Target, an OsmC family peroxiredoxin: MAVQITGKYQGGLKMELRHGPSGTTLTTAAPRDNQGDGSSFSPTDLMAAALGSCIVTTMAIAAQRQAIPFTGADFVIEKHMRSDPRRVDRLPISIRMPAELSEADRDRLEYVAQNCPVARSLLPEIEAVVTFEYPERIPLQASSDTSG

Starting design, a 94-residue minibinder: GHRGYGGYYYDARDPEVRLFFEFFERWRERNAGASEQEGNRMRTFINRQYYRHTRGRRINDADFEATYRALRRRQPDAAEAFRAYYRRLKAALQ

Folding the sequences together gives this model.
């Protein structure tokens, strides 16, 4: 089933995009390093945002299906451009994972994260390195330091 | 019906997926002295190499060789465990 997205040029190197099914809109602006004012996401920033959100969404779906306690995740992604030709070159992303995941659950979530549809839709030359950070579990016992 | 995100959902019944997770369990048992952080970094590295070469397809001999070579440069024990995984997978798929 196709999803329609419409776009309207607003002047000033800015676009308004509308998601047909929901009616939700968002604005893009050209980046400062490409003649824009950098006032919002650029089109290539949306590629980075799409990758980050796709990875977390894919893990959440897998977790729901497998009853994995995936309470949430945060990510930081950087968009790195190259010249000649100008394109996205690298999309390194760090994902902060929830604390309660077993080793087996981590195996499963990291596997599906690498295969999200956005990652699969990127040019092979784009380096999308994913790093996962797991917080330490805090024992309920107060001040008990059992270092391993 | 279709419930997989992007056509790639976790399926524990797929022998490739099942044996791949068993490989992680076996590797962790052999490396119980490693820190949790070292284990997490290696898991991420292995998954990245696997995806880089397979691109979401079923692993073939060329994908295996490329993944194995990358692992061997970083940790030979992981590479040997990965080779054992691939042998088991080939047997299961025949």
């Amino acid at each position: 089933m196709a999803v329609q997205i419409t776009g309207k040029y607003q002047g000033g190197l800015k676009m308004e995009l509308r998601h047909g099914p929901s009616g939700t809109t968002l604005t893009t602006a050209a980046p400062r390093d490409n003649q824009g004012d950098g006032s919002s996401f650029s089109p290539t920033d949306l590629m980075a945002a799409a990758l980050g959100s796709c990875i977390v969404t894919t893990m959440a779906i897998a977790a729901q299906r497998q009853a994995i306690p995936f309470t949430g995740a945060d990510f930081v992604i950087e968009k790195h451009m190259r010249s000649d030709p100008r394109r996205v070159d690298r999309l390194p992303i760090s994902i902060r994972m929830p604390a309660e995941l077993s080793e087996a659950d981590r195996d499963r979530l990291e596997y599906v994260a690498q295969n999200c549809p956005v990652a699969r839709s990127l040019l092979p030359e784009i380096e999308a390195v994913v790093t996962f950070e797991y917080p330490e579990r805090i024992p309920l016992q107060a001040s008990s330091d059992t270092s391993g | 019906g279709h419930r997989g995100y992007g056509g790639y959902y976790y399926d524990a019944r797929d022998p490739e997926v099942r044996l791949f997770f068993e490989f992680f369990e076996r590797w962790r048992e052999r490396n119980a002295g490693a820190s949790e952080q070292e284990g997490n970094r290696m898991r991420t590295f292995i998954n990245r190499q696997y995806y880089r070469h397979t691109r979401g397809r079923r692993i073939n001999d060329a994908d295996f060789e490329a993944t194995y070579r990358a692992l061997r440069r970083r940790q030979p024990d992981a590479a040997e465990a990965f080779r054992a995984y691939y042998r088991r997978l080939k047997a299961a798929l025949q």

The site centres on a largely helical stretch of the target, from Glu103 to Arg120, where acidic and basic side chains surround Tyr111. Target residues from Thr58 to Ile68 and from Pro124 to Tyr134 complete it. The binder meets this surface with two helices and the loops flanking them.

Everything said here about structures and binding is computed rather than measured. Each mutant is made from, and compared with, the best design so far, called the template. Mutations always refer to the binder.

Phe20, in the binder's first helix, rests against target Tyr111. What does p.Phe20Val do to the strength of the complex?

Prediction: It weakens it greatly. No reliable binding pose emerges. Valine is probably too short to replace the contact between the two aromatic rings.

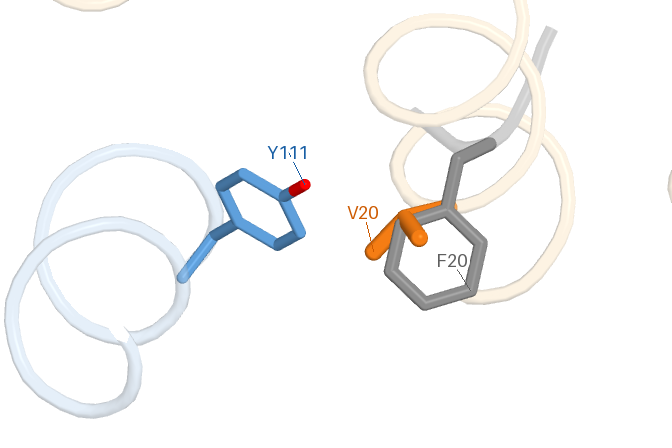
The p.Phe20Val site, with the old side chain in gray, the new one in orange and target Tyr111 in blue. In every panel, a dashed line is a polar contact in that particular model; the text counts only contacts that most of the models share.

Arg52, in the binder's second helix, has no consistent contact with the target. Is the p.Arg52Glu mutant a stronger binder?

Prediction: No, it is a far weaker one. Its placement on the target becomes uncertain. No lost contact explains this, though the reversed charge may be unwelcome near target Glu127.

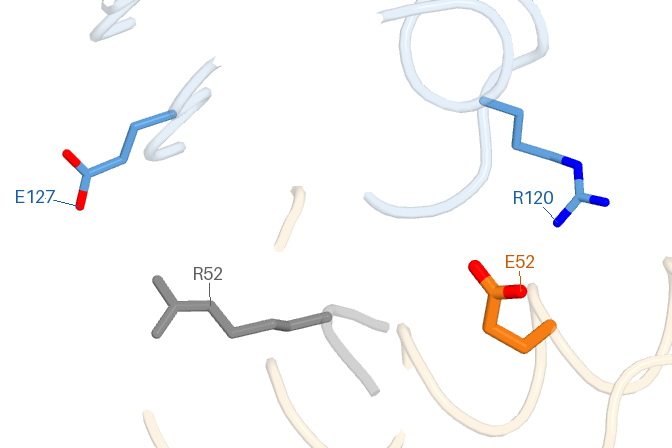
The p.Arg52Glu mutant laid onto the template's pose, with target Arg120 and Glu127.

Binder Tyr51, in the second helix, lies against target Gln114, Asn115 and Arg120 and hydrogen-bonds to the backbone of Ala119 and Arg120. In what direction, if any, would p.Tyr51Phe move binding?

Prediction: Neither way; it stays about level. Phenylalanine loses the hydrogen bonds but touches target Tyr111, Gln114 and Asn115. Elsewhere, binder Glu36 gains a salt bridge to target Arg137, and binder Val17 leaves Tyr111. The ring seems to matter more than its hydroxyl.

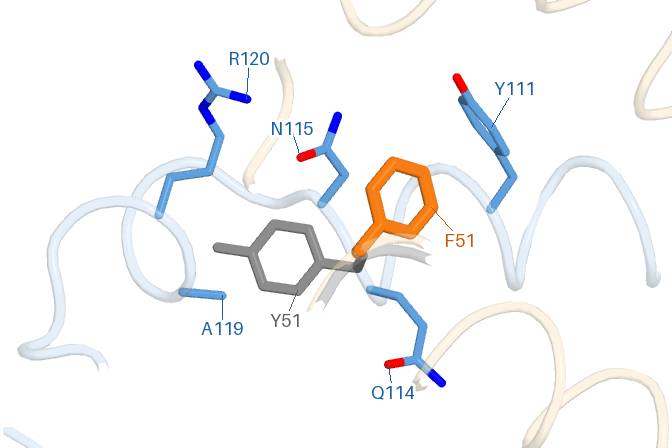
The p.Tyr51Phe site with target Tyr111, Gln114, Asn115, Ala119 and Arg120.

Gly56, in the loop after the binder's second helix, only grazes target Asn115 and Arg120. Where does p.Gly56Glu belong: stronger binder, weaker binder, or no change?

Prediction: Weaker binder, by a wide margin. The complex has no dependable arrangement. The loop may need glycine's small size or backbone freedom.

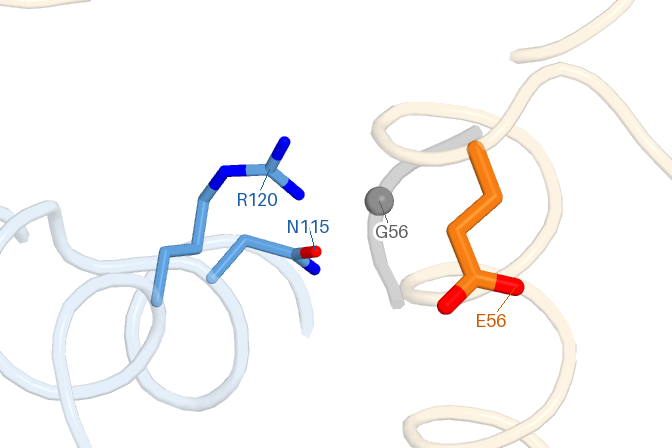
The p.Gly56Glu mutant laid onto the template's pose, with target Asn115 and Arg120.

Binder Asn47, in the second helix, sits against target Gln114. Would p.Asn47Trp strengthen the binder's grip?

Prediction: No, it loosens the grip severely. The mutant finds no convincing fit, plausibly because the bulky indole cannot be accommodated between the facing helices.

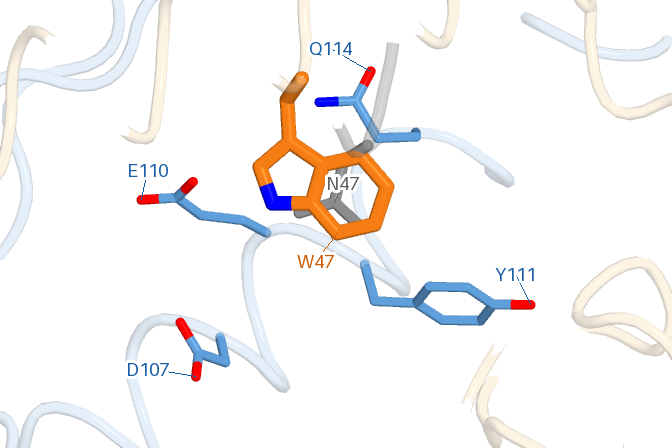
The p.Asn47Trp site with target Asp107, Glu110, Tyr111 and Gln114.

Binder Arg43, in the second helix, forms salt bridges with target Glu103 and Asp107 and lies against Glu110 and the like-charged Arg106. Is the effect of p.Arg43Ala on affinity positive, negative, or null?

Prediction: Strongly negative. No trustworthy pose remains. Alanine has neither the reach nor the charge that this acidic patch appears to require.

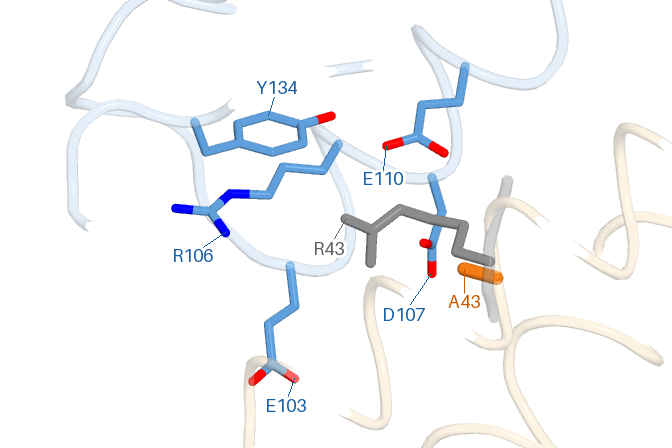
The p.Arg43Ala site with target Glu103, Arg106, Asp107, Glu110 and Tyr134.

Binder Phe24, in the first helix, touches target Asp107. What does p.Phe24Leu do to the strength of the complex?

Prediction: It strengthens it. Leucine keeps the Asp107 contact, while binder Tyr8 meets target Ile61 and binder Tyr10 leaves target Gln66. A smaller hydrophobic side chain may let the binder settle more comfortably. This mutant becomes the template.

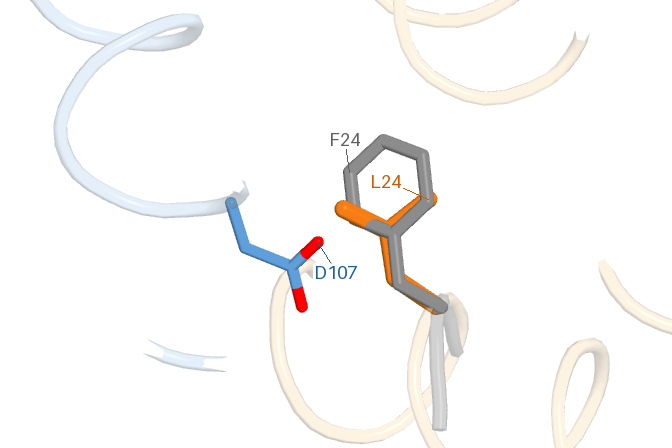
The p.Phe24Leu site with target Asp107.

Binder Leu24 now occupies that first-helix position against target Asp107. Is the p.Leu24Glu mutant a stronger binder?

Prediction: No, it binds much more weakly. Its position on the target is unresolved, probably because glutamate puts a negative charge beside Asp107 and gives up hydrophobic packing. The template keeps leucine.

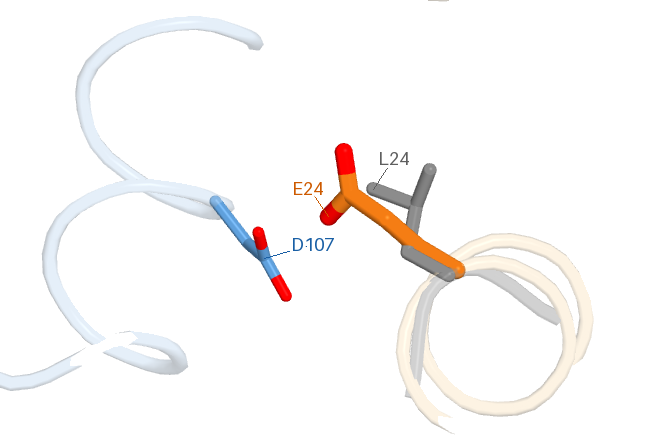
The p.Leu24Glu mutant laid onto the template's pose, with target Asp107.

Binder Gly39, in the second helix, makes no lasting target contact. In what direction, if any, would p.Gly39Arg move binding?

Prediction: Upward. Arginine forms a salt bridge with target Glu103, and binder Glu36 no longer sits close to that like charge. Binder Tyr10 regains target Gln66, and binder Arg43 presses against target Asp107. The new charge pair likely helps, and replacing glycine may also steady the helix. The mutation is carried forward.

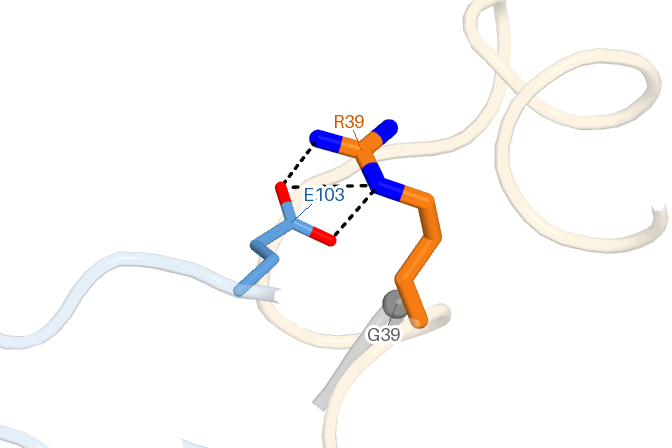
The p.Gly39Arg site with target Glu103.

Ala12, in the loop before the binder's first helix, has no regular partner on the target. Which bin fits p.Ala12Glu: stronger binder, weaker binder, or no change?

Prediction: Stronger binder. Glutamate reaches target Arg108 and forms a salt bridge. With other contacts unchanged, that pairing is the likely source of the gain. Glu12 joins Leu24 and Arg39 in the template.

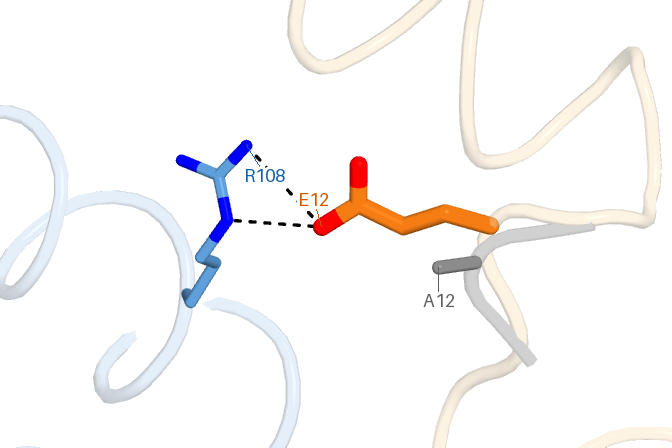
The p.Ala12Glu site with target Arg108.

His2, in the binder's N-terminal loop, does not consistently touch the target. Would p.His2Tyr strengthen the grip?

Prediction: No, binding stays roughly where it was. Tyrosine finds no stable partner either, suggesting that this position lies outside the working interface.

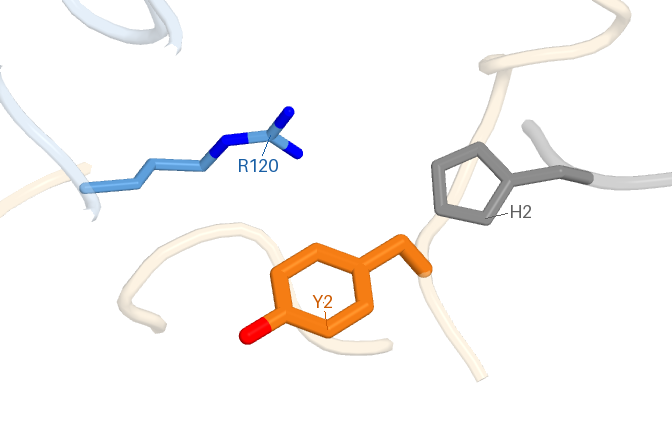
The p.His2Tyr site, with the template laid onto the mutant's pose and target Arg120 drawn.

Binder Asn40, in the second helix, hydrogen-bonds to target Arg106 and rests on Tyr134. Is the effect of p.Asn40Arg on affinity positive, negative, or null?

Prediction: Sharply negative. Arginine still touches Tyr134, but a like charge beside Arg106 replaces the hydrogen bond. Binder Thr44 also loses its hydrogen bonds to target Glu110 and its contact with Phe132. Repulsion and added bulk probably unseat this part of the helix.

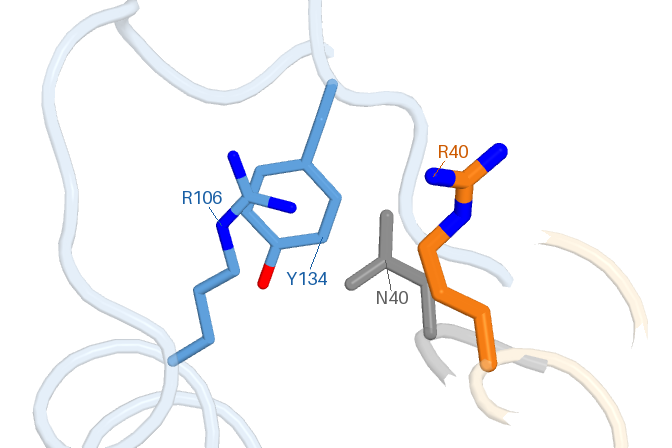
The p.Asn40Arg site with target Arg106 and Tyr134.

Binder Glu36, early in the second helix, forms a salt bridge with target Arg106. What does p.Glu36Val do to the strength of the complex?

Prediction: Nothing notable. Valine merely brushes target Glu103, Arg106 and Glu136. The lost bridge seems to contribute little, perhaps because water competes for charges at the edge of an interface.

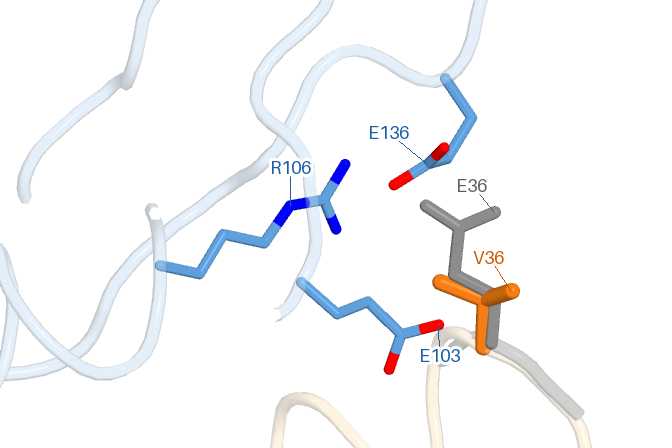
The p.Glu36Val site with target Glu103, Arg106 and Glu136.

In the current template, second-helix Arg43 lies against target Arg106, Asp107 and Glu110, forming a salt bridge with Glu110 despite the nearby positive charge. Is the p.Arg43Val mutant a stronger binder?

Prediction: No, it is much weaker. Valine scarcely reaches Asp107 and Glu110. Binder Phe21 loses Asp107, and binder Thr44 loses a backbone hydrogen bond with Glu110. As with alanine, a short neutral side chain apparently cannot stand in for arginine.

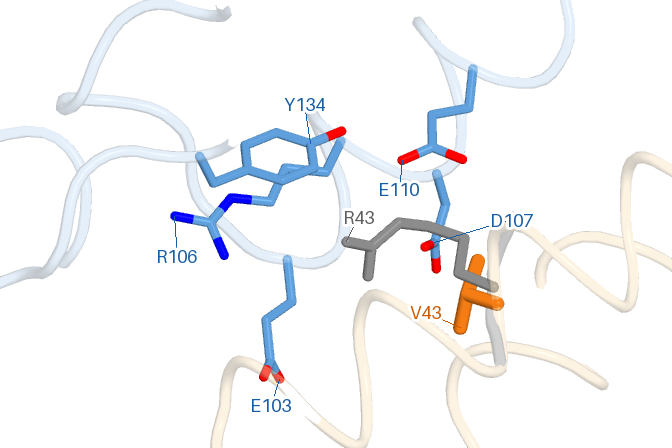
The p.Arg43Val site with target Glu103, Arg106, Asp107, Glu110 and Tyr134.

Binder Arg28, in the first helix, touches target Glu103 and forms a salt bridge with Asp107. In what direction, if any, would p.Arg28Glu move binding?

Prediction: Downward. Glutamate faces both acids. Binder Glu25 gains a bridge to target Arg108 but also nears Asp107. Binder Arg43 loses its bridge to target Glu110, and binder Tyr51 its hydrogen bond to target Ala119. Charge repulsion is the likely cause.

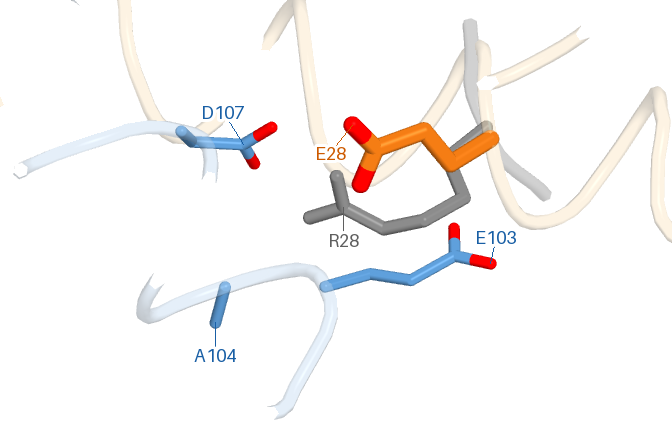
The p.Arg28Glu site with target Glu103, Ala104 and Asp107.

Binder Arg48, in the second helix, hydrogen-bonds to the backbone of target Val130. How does p.Arg48Gln sort: stronger binder, weaker binder, or no change?

Prediction: No appreciable change. Glutamine makes the same bond, although binder Thr44 loses a backbone hydrogen bond with target Glu110. A hydrogen-bond donor seems sufficient here, charged or not.

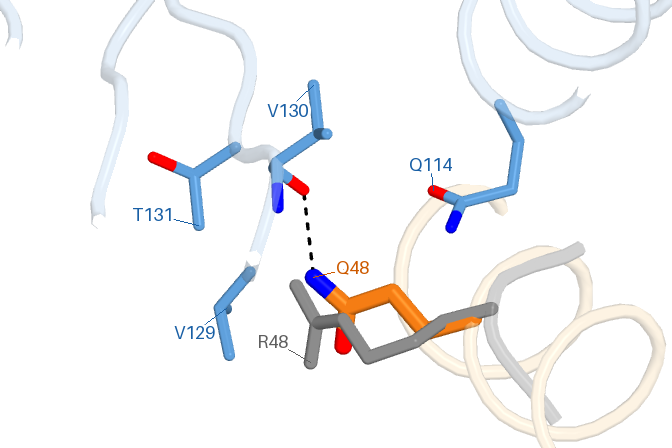
The p.Arg48Gln site with target Gln114, Val129, Val130 and Thr131.

Binder Arg43 still reaches from the second helix to target Arg106, Asp107 and its salt-bridge partner Glu110. Would p.Arg43Glu strengthen the grip?

Prediction: No, it weakens it drastically. No well-defined complex results. An acid is presumably repelled by this patch, and all three replacements point to a need for a long, positive side chain.

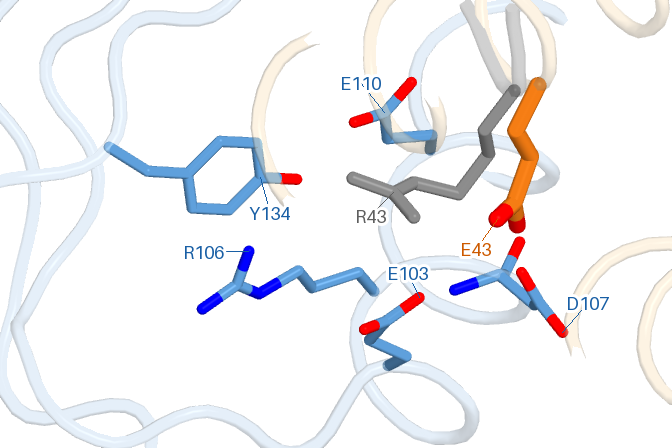
The p.Arg43Glu mutant laid onto the template's pose, with target Glu103, Arg106, Asp107, Glu110 and Tyr134.

First-helix Phe20 still rests against target Tyr111 in a template that now carries three mutations. Is the effect of p.Phe20Val on affinity positive, negative, or null in this setting?

Prediction: Heavily negative. Valine holds no consistent target contact. Binder Val17 picks up Tyr111, while binder Tyr9 leaves target Thr58 and Val112 and takes over target Arg65 from binder Tyr8. The gains elsewhere in the template apparently cannot make up for the missing ring.

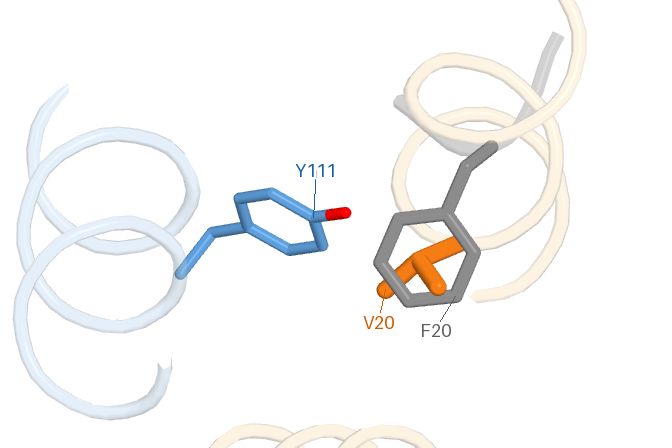
The p.Phe20Val site in the updated template, with target Tyr111.

The best design overall is p.Ala12Glu + p.Phe24Leu + p.Gly39Arg. It is predicted to bind far better than the starting design, through a confidently modelled interface.

Its sequence: GHRGYGGYYYDERDPEVRLFFEFLERWRERNAGASEQERNRMRTFINRQYYRHTRGRRINDADFEATYRALRRRQPDAAEAFRAYYRRLKAALQ

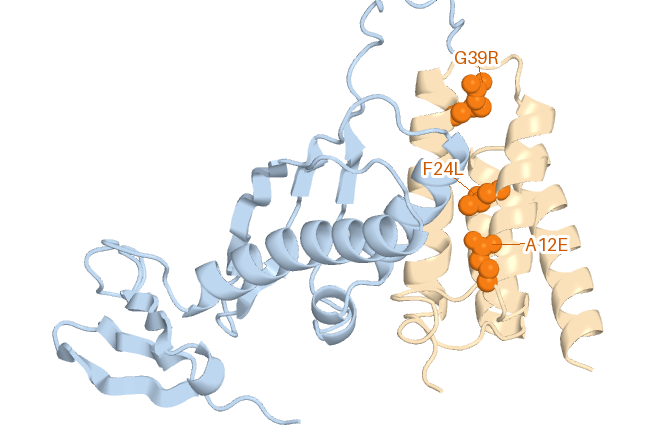
The whole final complex, with the target in pale blue, the binder in pale orange and the side chains that differ from the start as orange spheres.

The predictions favor a binder that matches this target's charges patch by patch. The acidic group of target Glu103, Asp107 and Glu110 calls for arginines at binder positions 28, 39 and 43. Target Arg108 suits a glutamate at binder position 12, while target Arg106 suits the neutral hydrogen bond of binder Asn40.

For packing, they favor an aromatic ring at binder position 20 against target Tyr111, and leucine over phenylalanine at position 24. Binder Tyr8, Tyr9, Tyr10, Phe21 and Thr44 also line the modelled interface, although no mutant tests them directly. There is some latitude in the binder: position 51 accepts tyrosine or phenylalanine, 48 arginine or glutamine, 36 glutamate or valine, and 2 histidine or tyrosine.

The binder changes expected to cost affinity are acids at positions 24, 28 or 43, arginine at 40, short side chains at 20 or 43, and tryptophan's bulk at 47. Glutamate is also disfavored in place of binder Arg52 and Gly56, so a position with little direct contact is not necessarily free to change.